A histidine sits in a helix near the start of our target, a thioesterase from Flavobacteriales. Its ring can both hydrogen bond and rest against nonpolar side chains, and nearby runs a strand of alternating hydrophobic and charged residues. The binder is a 118-residue nanobody, and both chains are numbered sequentially, with no antibody numbering scheme.

Target sequence: MSFVYHANYVKYFEMGRISWLRNLGFSYKEMEEQGILLPVIELKINFRQSARFDDELTLLTKLIKKPSYTIEFKYEIFKKEEIITFGYTKLIFIKSSNNKPIRCPLNILEAINLEP

Starting nanobody: QVQLQESGGGLVQAGGSLRLSCAGSGRTIFIVVMAWFRQAPGKEREFVSSILLSNGNAVYRDSVKGRFTIARDNAANAVYLQMNSLKPEDTAVYYCAALDSLTLKDYWGQGTQVTVSS

Folding the sequences together gives this model.
């Protein structure tokens, strides 16, 4: 039996963030074209149950708090109705031209405030 | 690009110990996970252990729990695998792997041979 390696869950979490951002009307590709990078700087994973690559999984991605220089997400992965993995990521906004931290873009902050 | 170089393999008697090292070079600032895999002749490559570089949280294959310890040295861009109570079944080429969080690319080393004689 193959265990799902940490890296596979990190990729699942990124898919969740891509979807979350797209639901606000933004994309990573457009952000990168505007010179903004968003690398992961902190990662936590808590495994409850192993998963296989072909398992049908549901991922919930939730913003933890209002972003600043960083944005934080938590993740729940379900197999059917049972949680099998909890995750956390902290990402940092970086200006690609000088690799320095910047604050979350205002248009993204405004979109978050308009969510019900 | 990230380059990974394993070292520390060799020949050891059953019950002995070895410490593997994996050093990363290149643009390593966004590496968030490092891991060890192994492959015995005629078998599939299998997971051994992994570690989150942010907090040191580690996961182990069941057959090595209690015998192997993965540790990180973020300042050196390195991870180590301390292998104690070695068994002939641990004989394999051991590979280091890393995940870059910016690109989501996996990087692999060339491997180091571990041989455990009875």
């Amino acid at each position: 039996m193959s265990f799902v390696y940490h890296a596979n869950y990190v990729k699942y979490f990124e898919m969740g963030r891509i979807s979350w951002l797209r639901n606000l009307g933004f994309s990573y590709k457009e952000m990168e074209e505007q010179g903004i990078l968003l690398p992961v700087i902190e990662l936590k994973i808590n495994f409850r149950q192993s998963a296989r690559f072909d398992d049908e999984l549901t991922l919930l991605t939730k913003l933890i708090k209002k972003p600043s220089y960083t944005i934080e997400f938590k993740y729940e992965i379900f197999k059917k109705e049972e949680i099998i993995t909890f995750g956390y990521t902290k990402l940092i906004f970086i200006k690609s031209s000088n690799n320095k931290p910047i604050r979350c873009p205002l248009n993204i902050l405004e979109a978050i405030n308009l969510e019900p | 690009q990230v380059q990974l170089q394993e070292s520390g393999g060799g020949l050891v008697q059953a019950g002995g110990s070895l410490r593997l090292s994996c050093a990363g070079s290149g643009r390593t600032i966004f590496i968030v996970v490092m891991a060890w895999f192994r492959q015995a002749p005629g078998k599939e490559r299998e997971f051994v252990s992994s570690i989150l570089l942010s907090n040191g949280n580690a996961v182990y294959r069941d057959s090595v729990k209690g015998r192997f310890t993965i540790a990180r040295d973020n300042a050196a861009n390195a991870v180590y695998l301390q292998m104690n109570s070695l068994k002939p079944e641990d004989t394999a080429v051991y590979y280091c792997a890393a995940l870059d969080s910016l690109t989501l690319k996996d990087y692999w080393g060339q491997g180091t041979q571990v041989t455990v004689s009875s």

Every structure and outcome here is computed, and none is measured in a lab. Each round makes substitutions in the best nanobody so far, called the reference.

Problem: Up, down or flat: how does L99→I + D106→E affect predicted binding?

Solution: Down. These CDR3 substitutions move a branch point and lengthen an acid. Neither the start nor the variant has a reliable placement on the target, so contacts cannot explain the drop.

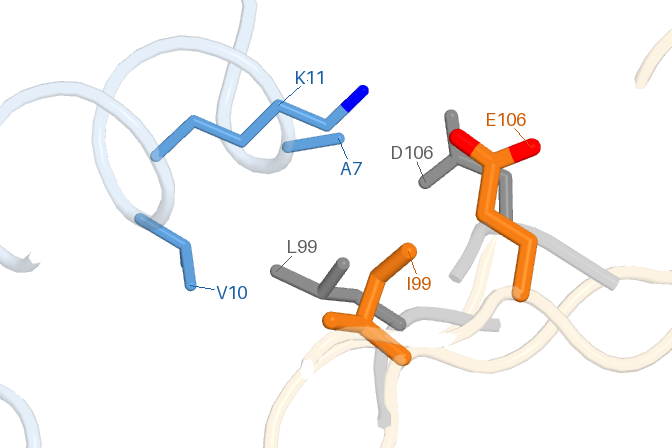
L99→I + D106→E, with old side chains in gray, new ones in orange, and target A7, V10 and K11 in blue. Only one of the repeated predictions is pictured each time, with dashes for its possible hydrogen bonds; the text follows the consensus of the predictions, so the two can differ.

Problem: Does S101→K strengthen predicted binding?

Solution: No, it weakens in the model. A small CDR3 hydroxyl gives way to a long, positive side chain, and the pose remains uncertain.

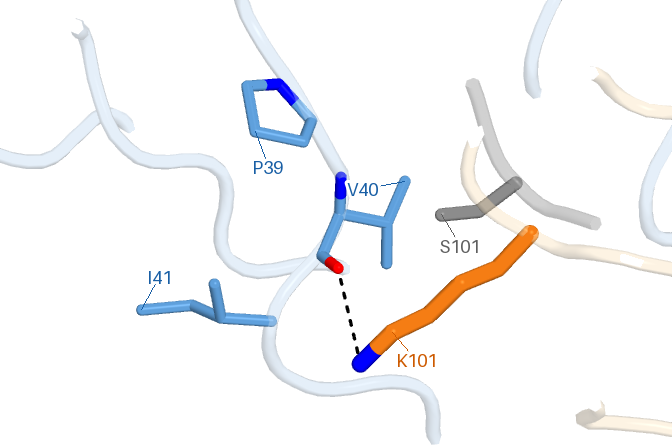
S101→K with target P39, V40 and I41.

Problem: How would you describe the impact of V59→N on modelled binding?

Solution: Negative, most likely. CDR2 trades a hydrophobic side chain for a polar amide, possibly losing a useful nonpolar surface, though no dependable pose confirms this.

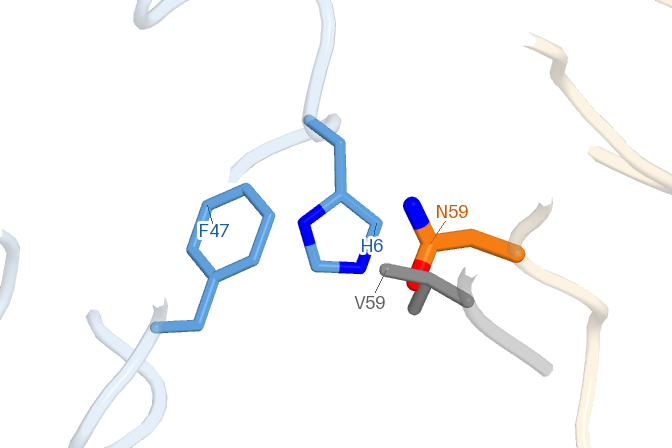
V59→N with target H6 and F47.

Problem: If we introduce S50→K, should we expect an improvement?

Solution: No, expect a decline. Lysine adds both length and charge to CDR2, and with the placement unresolved we cannot say which matters.

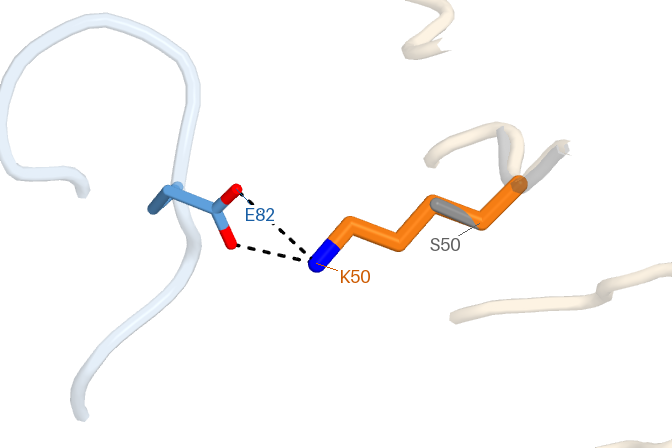
S50→K with target E82, the old binder laid onto the new pose.

Problem: Is the V33→L variant predicted to be a stronger binder than the reference, or a weaker one?

Solution: A weaker one. Leucine keeps this CDR1 position hydrophobic, which hints that size or shape is the trouble, but there are no trustworthy contacts to check.

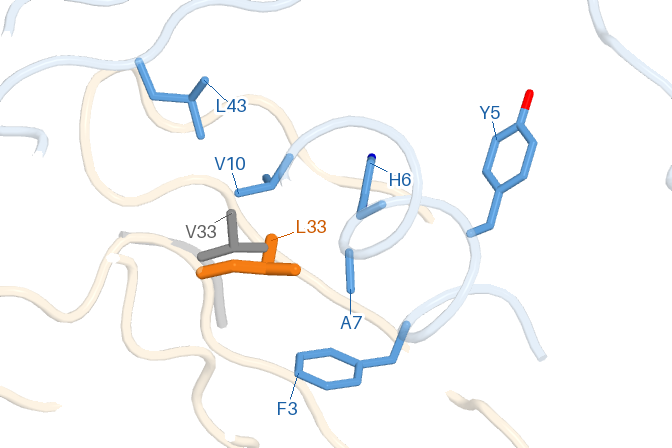
V33→L with target F3, H6, A7 and L43.

Problem: Does V33→F send predicted binding up, down or nowhere?

Solution: Down. The aromatic ring also leaves the pose unsettled. Together with leucine, it suggests that extra bulk is unwelcome here.

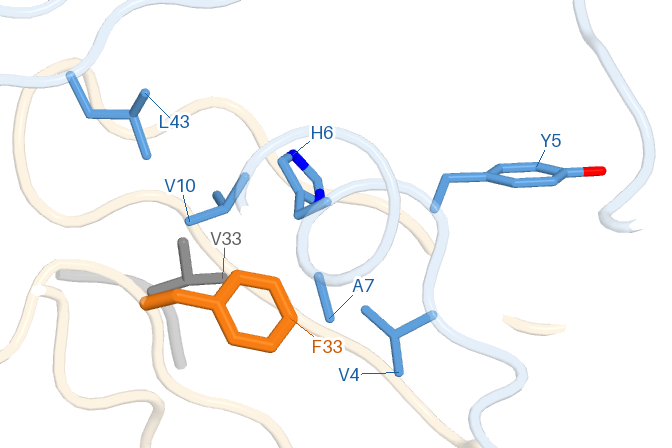
V33→F with target Y5, H6, A7 and L43.

Problem: Does V32→T strengthen computed binding?

Solution: No, it is predicted to weaken. Threonine keeps the shape of this CDR1 valine but replaces a methyl with a hydroxyl. The placement is again too doubtful to interpret, and the start remains the reference.

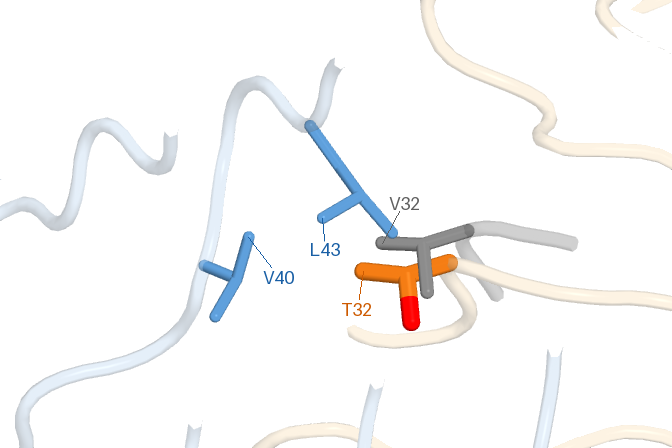
V32→T with target V40 and L43.

Problem: What impact does L52→I + D106→E have on predicted binding?

Solution: Strongly positive, most likely, and a credible pose appears. In CDR2, I52 rests against target H6, L43 and I45, spanning the histidine and the strand's hydrophobic face. In CDR3, E106 forms a salt bridge with target K11.

D106→E also features in the losing first round, which makes I52 the tempting explanation, but neither substitution is tested alone. Both enter the new reference.

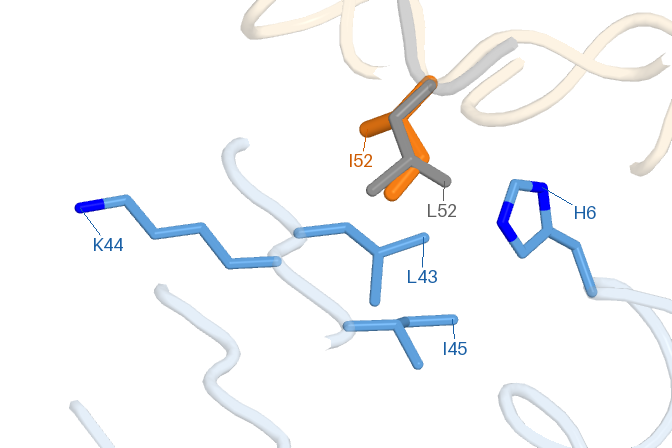
L52→I with target H6, L43, K44 and I45.

Problem: Should we expect S50→L + S54→L to improve the binder?

Solution: No, expect a steep decline. In the reference, these CDR2 serines both make hydrogen bonds, S50 to target H6 and S54 to the backbone of target L43. Leucine side chains can make neither, which may be why the pose becomes uncertain, although the blame cannot be divided.

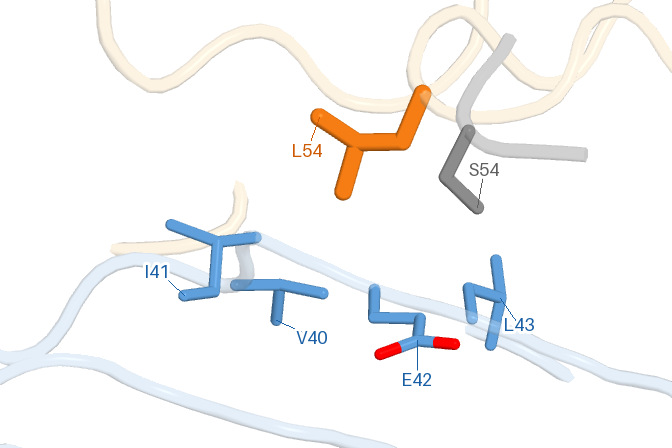
S54→L with target V40, I41, E42 and L43.

Problem: Which better describes F30→G in the model, a stronger binder or a weaker one?

Solution: A stronger predicted binder, and the new reference. The CDR1 ring lies against target P39 and I94, whereas glycine only grazes P39 and V40. In exchange, binder I29 gains contact with target P39 and I41, and binder V33 with target F3.

There are costs: binder F47 leaves target Y5, S50 loses its bond to target H6, and the E106 salt bridge opens. Perhaps glycine lets CDR1 settle well enough to outweigh them.

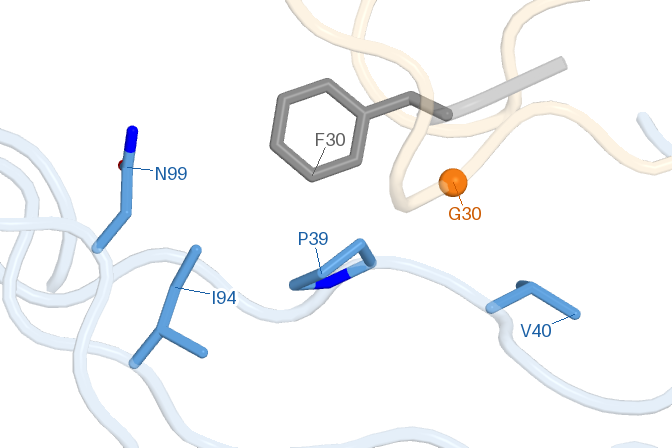
F30→G with target P39, V40 and I94.

Problem: Up, down or flat: where does G30→N take predicted binding?

Solution: Far down. Glycine's light touch on target P39 and V40 gives way to an unreliable pose. Size alone is a poor explanation, since the larger phenylalanine supports a pose. Asparagine may sacrifice glycine's flexibility without offering the ring's hydrophobic contact.

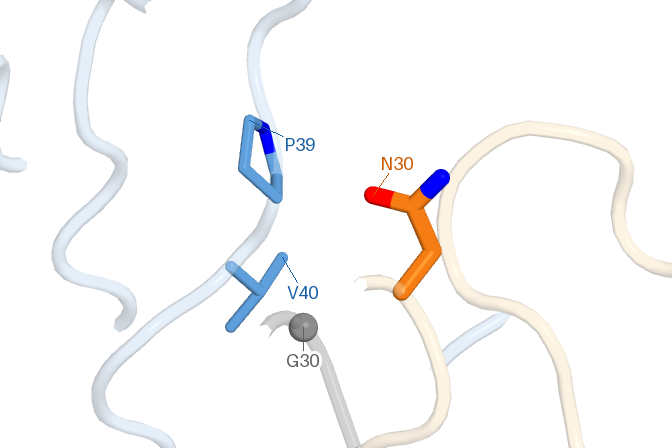
G30→N with target P39 and V40.

Problem: Does V32→T + I52→F strengthen modelled binding?

Solution: No, it is predicted to be much weaker, with no clear placement. In the reference, V32 sits against target V40 and L43, and I52 against H6 and L43. A hydroxyl may suit that greasy patch poorly, consistent with V32→T losing alone earlier, and the ring may add crowding.

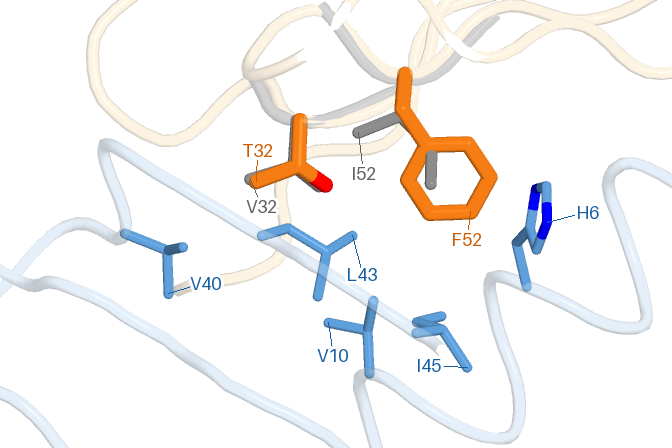
V32→T + I52→F with target H6, V40, L43 and I45, the variant laid onto the earlier design's pose.

Problem: How would you describe the effect of V33→T + S54→K on predicted binding?

Solution: Positive, most likely. Binder position 33 moves from target F3 to H6 and A7. K54 keeps serine's contact with target E42 and pairs with its negative charge, a salt bridge replacing the hydrogen bond to the L43 backbone.

The pose shifts too. Binder V32 reaches target I41, and the framework gives up contacts with target S2 and F3 as its F37 and F47 meet target Y5. Either substitution could drive the gain, and both are carried forward.

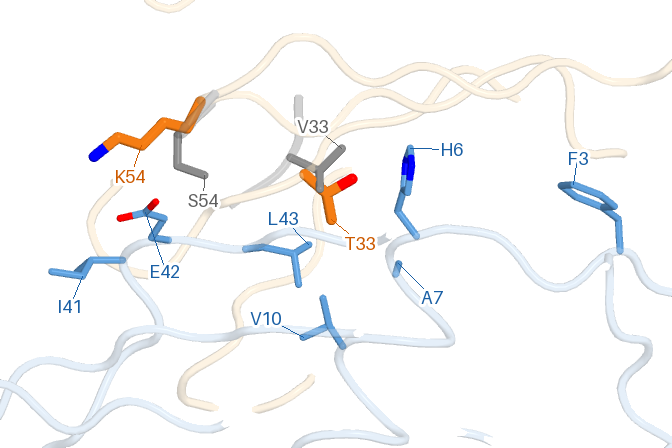
V33→T + S54→K with target F3, H6, A7, E42 and L43.

Problem: If we introduce T33→A + S50→D, is an improvement expected?

Solution: No, expect a decline. Alanine merely brushes target H6, where threonine contacts H6 and A7. D50 keeps serine's hydrogen bond to that histidine, adding packing and a bond to its backbone. However, binder I52, N57 and V59 lose touch with target K44, H6 and F47, respectively. A local gain seems to come at the neighbors' expense.

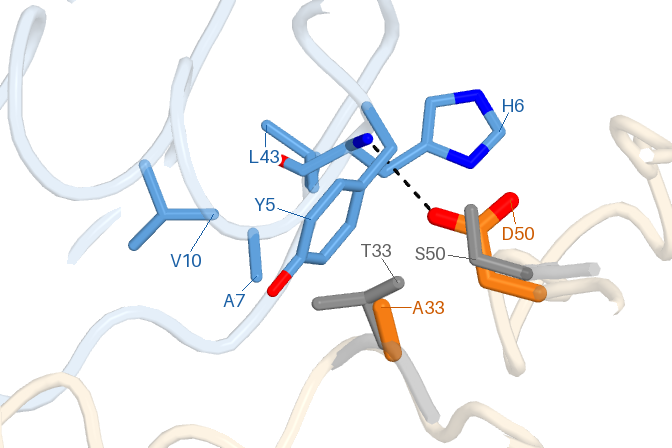
T33→A + S50→D with target Y5, H6 and A7.

Problem: Is I31→P predicted to bind more strongly than the reference, or more weakly?

Solution: Much more weakly, in the model. I31 hardly reaches target V40, so lost contact does little to explain why the pose becomes doubtful. Proline restricts the backbone and removes an amide hydrogen, which may distort CDR1.

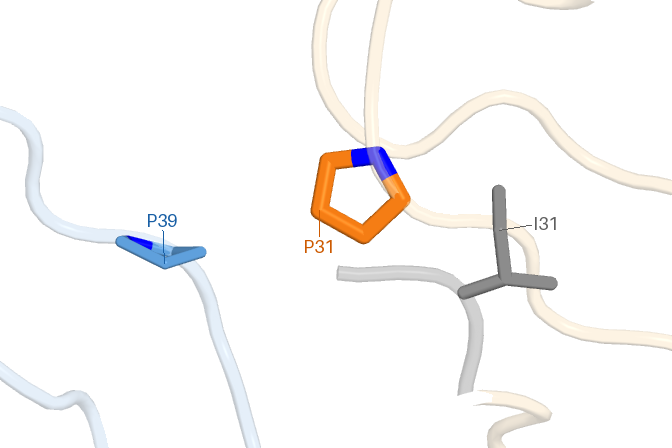
I31→P with target P39.

Problem: Up, down or flat: what does T33→E do to computed binding?

Solution: Sharply down. Threonine fits against target H6 and A7, while glutamate yields no convincing pose. A longer, charged side chain is probably hard to bury against this helix.

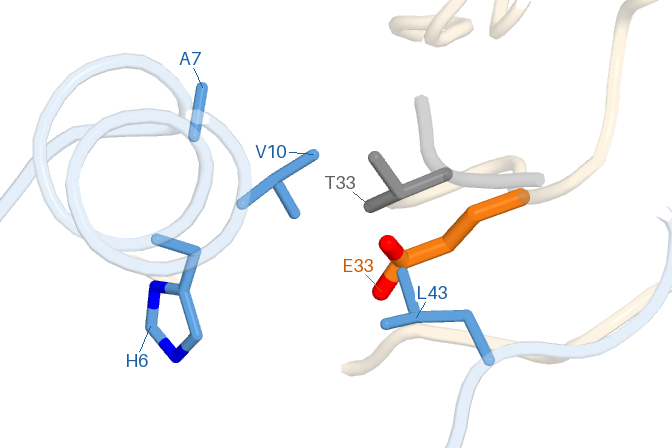
T33→E with target H6, A7, V10 and L43.

Problem: Does G30→F + I52→L strengthen predicted binding?

Solution: No, restoring these starting residues weakens it greatly in the model. F30 regains target P39 and I94, but binder I29 loses P39, and binder V32 loses I41 and L43. L52 keeps target H6 and L43 while letting go of K44 and I45. The fit along the strand appears to suffer, though this round isolates neither substitution.

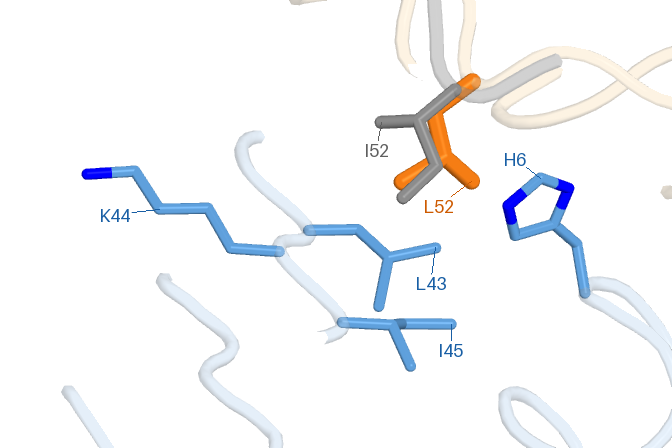
I52→L with target H6, L43, K44 and I45.

Problem: Should we expect T33→Q to improve the binder?

Solution: No, expect a large decline. Threonine's seat on target H6 and A7 is replaced by an uncertain placement. Glutamine is neutral, so charge alone cannot explain this position. Leucine, phenylalanine, glutamate and glutamine all lose, suggesting limited room.

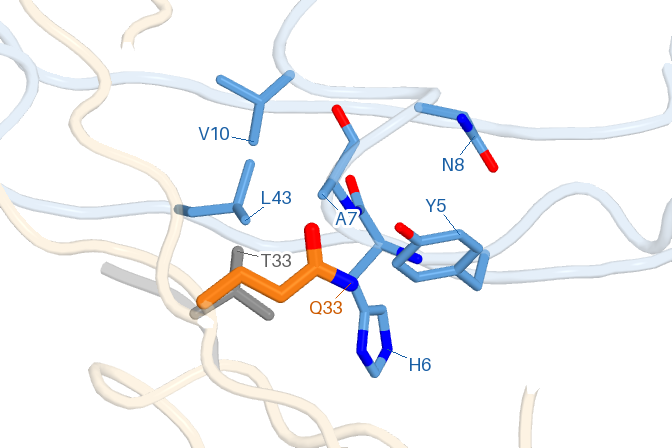
T33→Q with target H6, A7, V10 and L43, the variant laid onto the earlier design's pose.

The best design overall carries F30→G + V33→T + L52→I + S54→K + D106→E. Its predicted binding is far better than the start's, with moderate confidence in the interface.

Final nanobody: QVQLQESGGGLVQAGGSLRLSCAGSGRTIGIVTMAWFRQAPGKEREFVSSIILKNGNAVYRDSVKGRFTIARDNAANAVYLQMNSLKPEDTAVYYCAALDSLTLKEYWGQGTQVTVSS

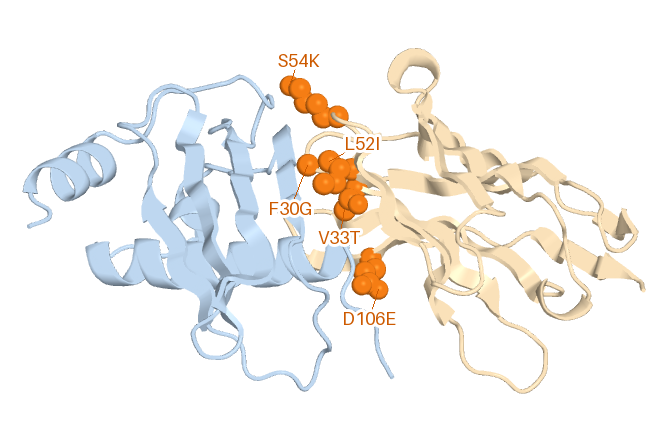
The final complex, with the target in pale blue, the binder in pale orange and the side chains that differ from the start as orange spheres.

The predictions favor a binder that surrounds target H6 and follows the neighboring strand. Around the histidine, that means a compact, branched residue at binder position 33, such as threonine, and hydrogen bonds from S50 and N57. Along the strand, it means branched hydrophobic side chains at V32, I52 and V59. Glycine at 30 appears to help binder I29 reach target P39, while the framework aromatics F37 and F47 cover target Y5.

CDR3 completes the modelled surface, with L99 and L104 against the target helix, L102 against target L37 and P39, and S101 bonded to the backbone of target V40. Complementary charges pair binder K54 with target E42 and binder E106 with target K11, a bridge that is present again in the final model.

The predictions disfavor larger side chains at binder position 33, asparagine at 30, proline at 31, polar replacements for V32 or V59, and lysine at 101. Every variant that replaces S50 or I52 also loses, although most of those carry a second substitution.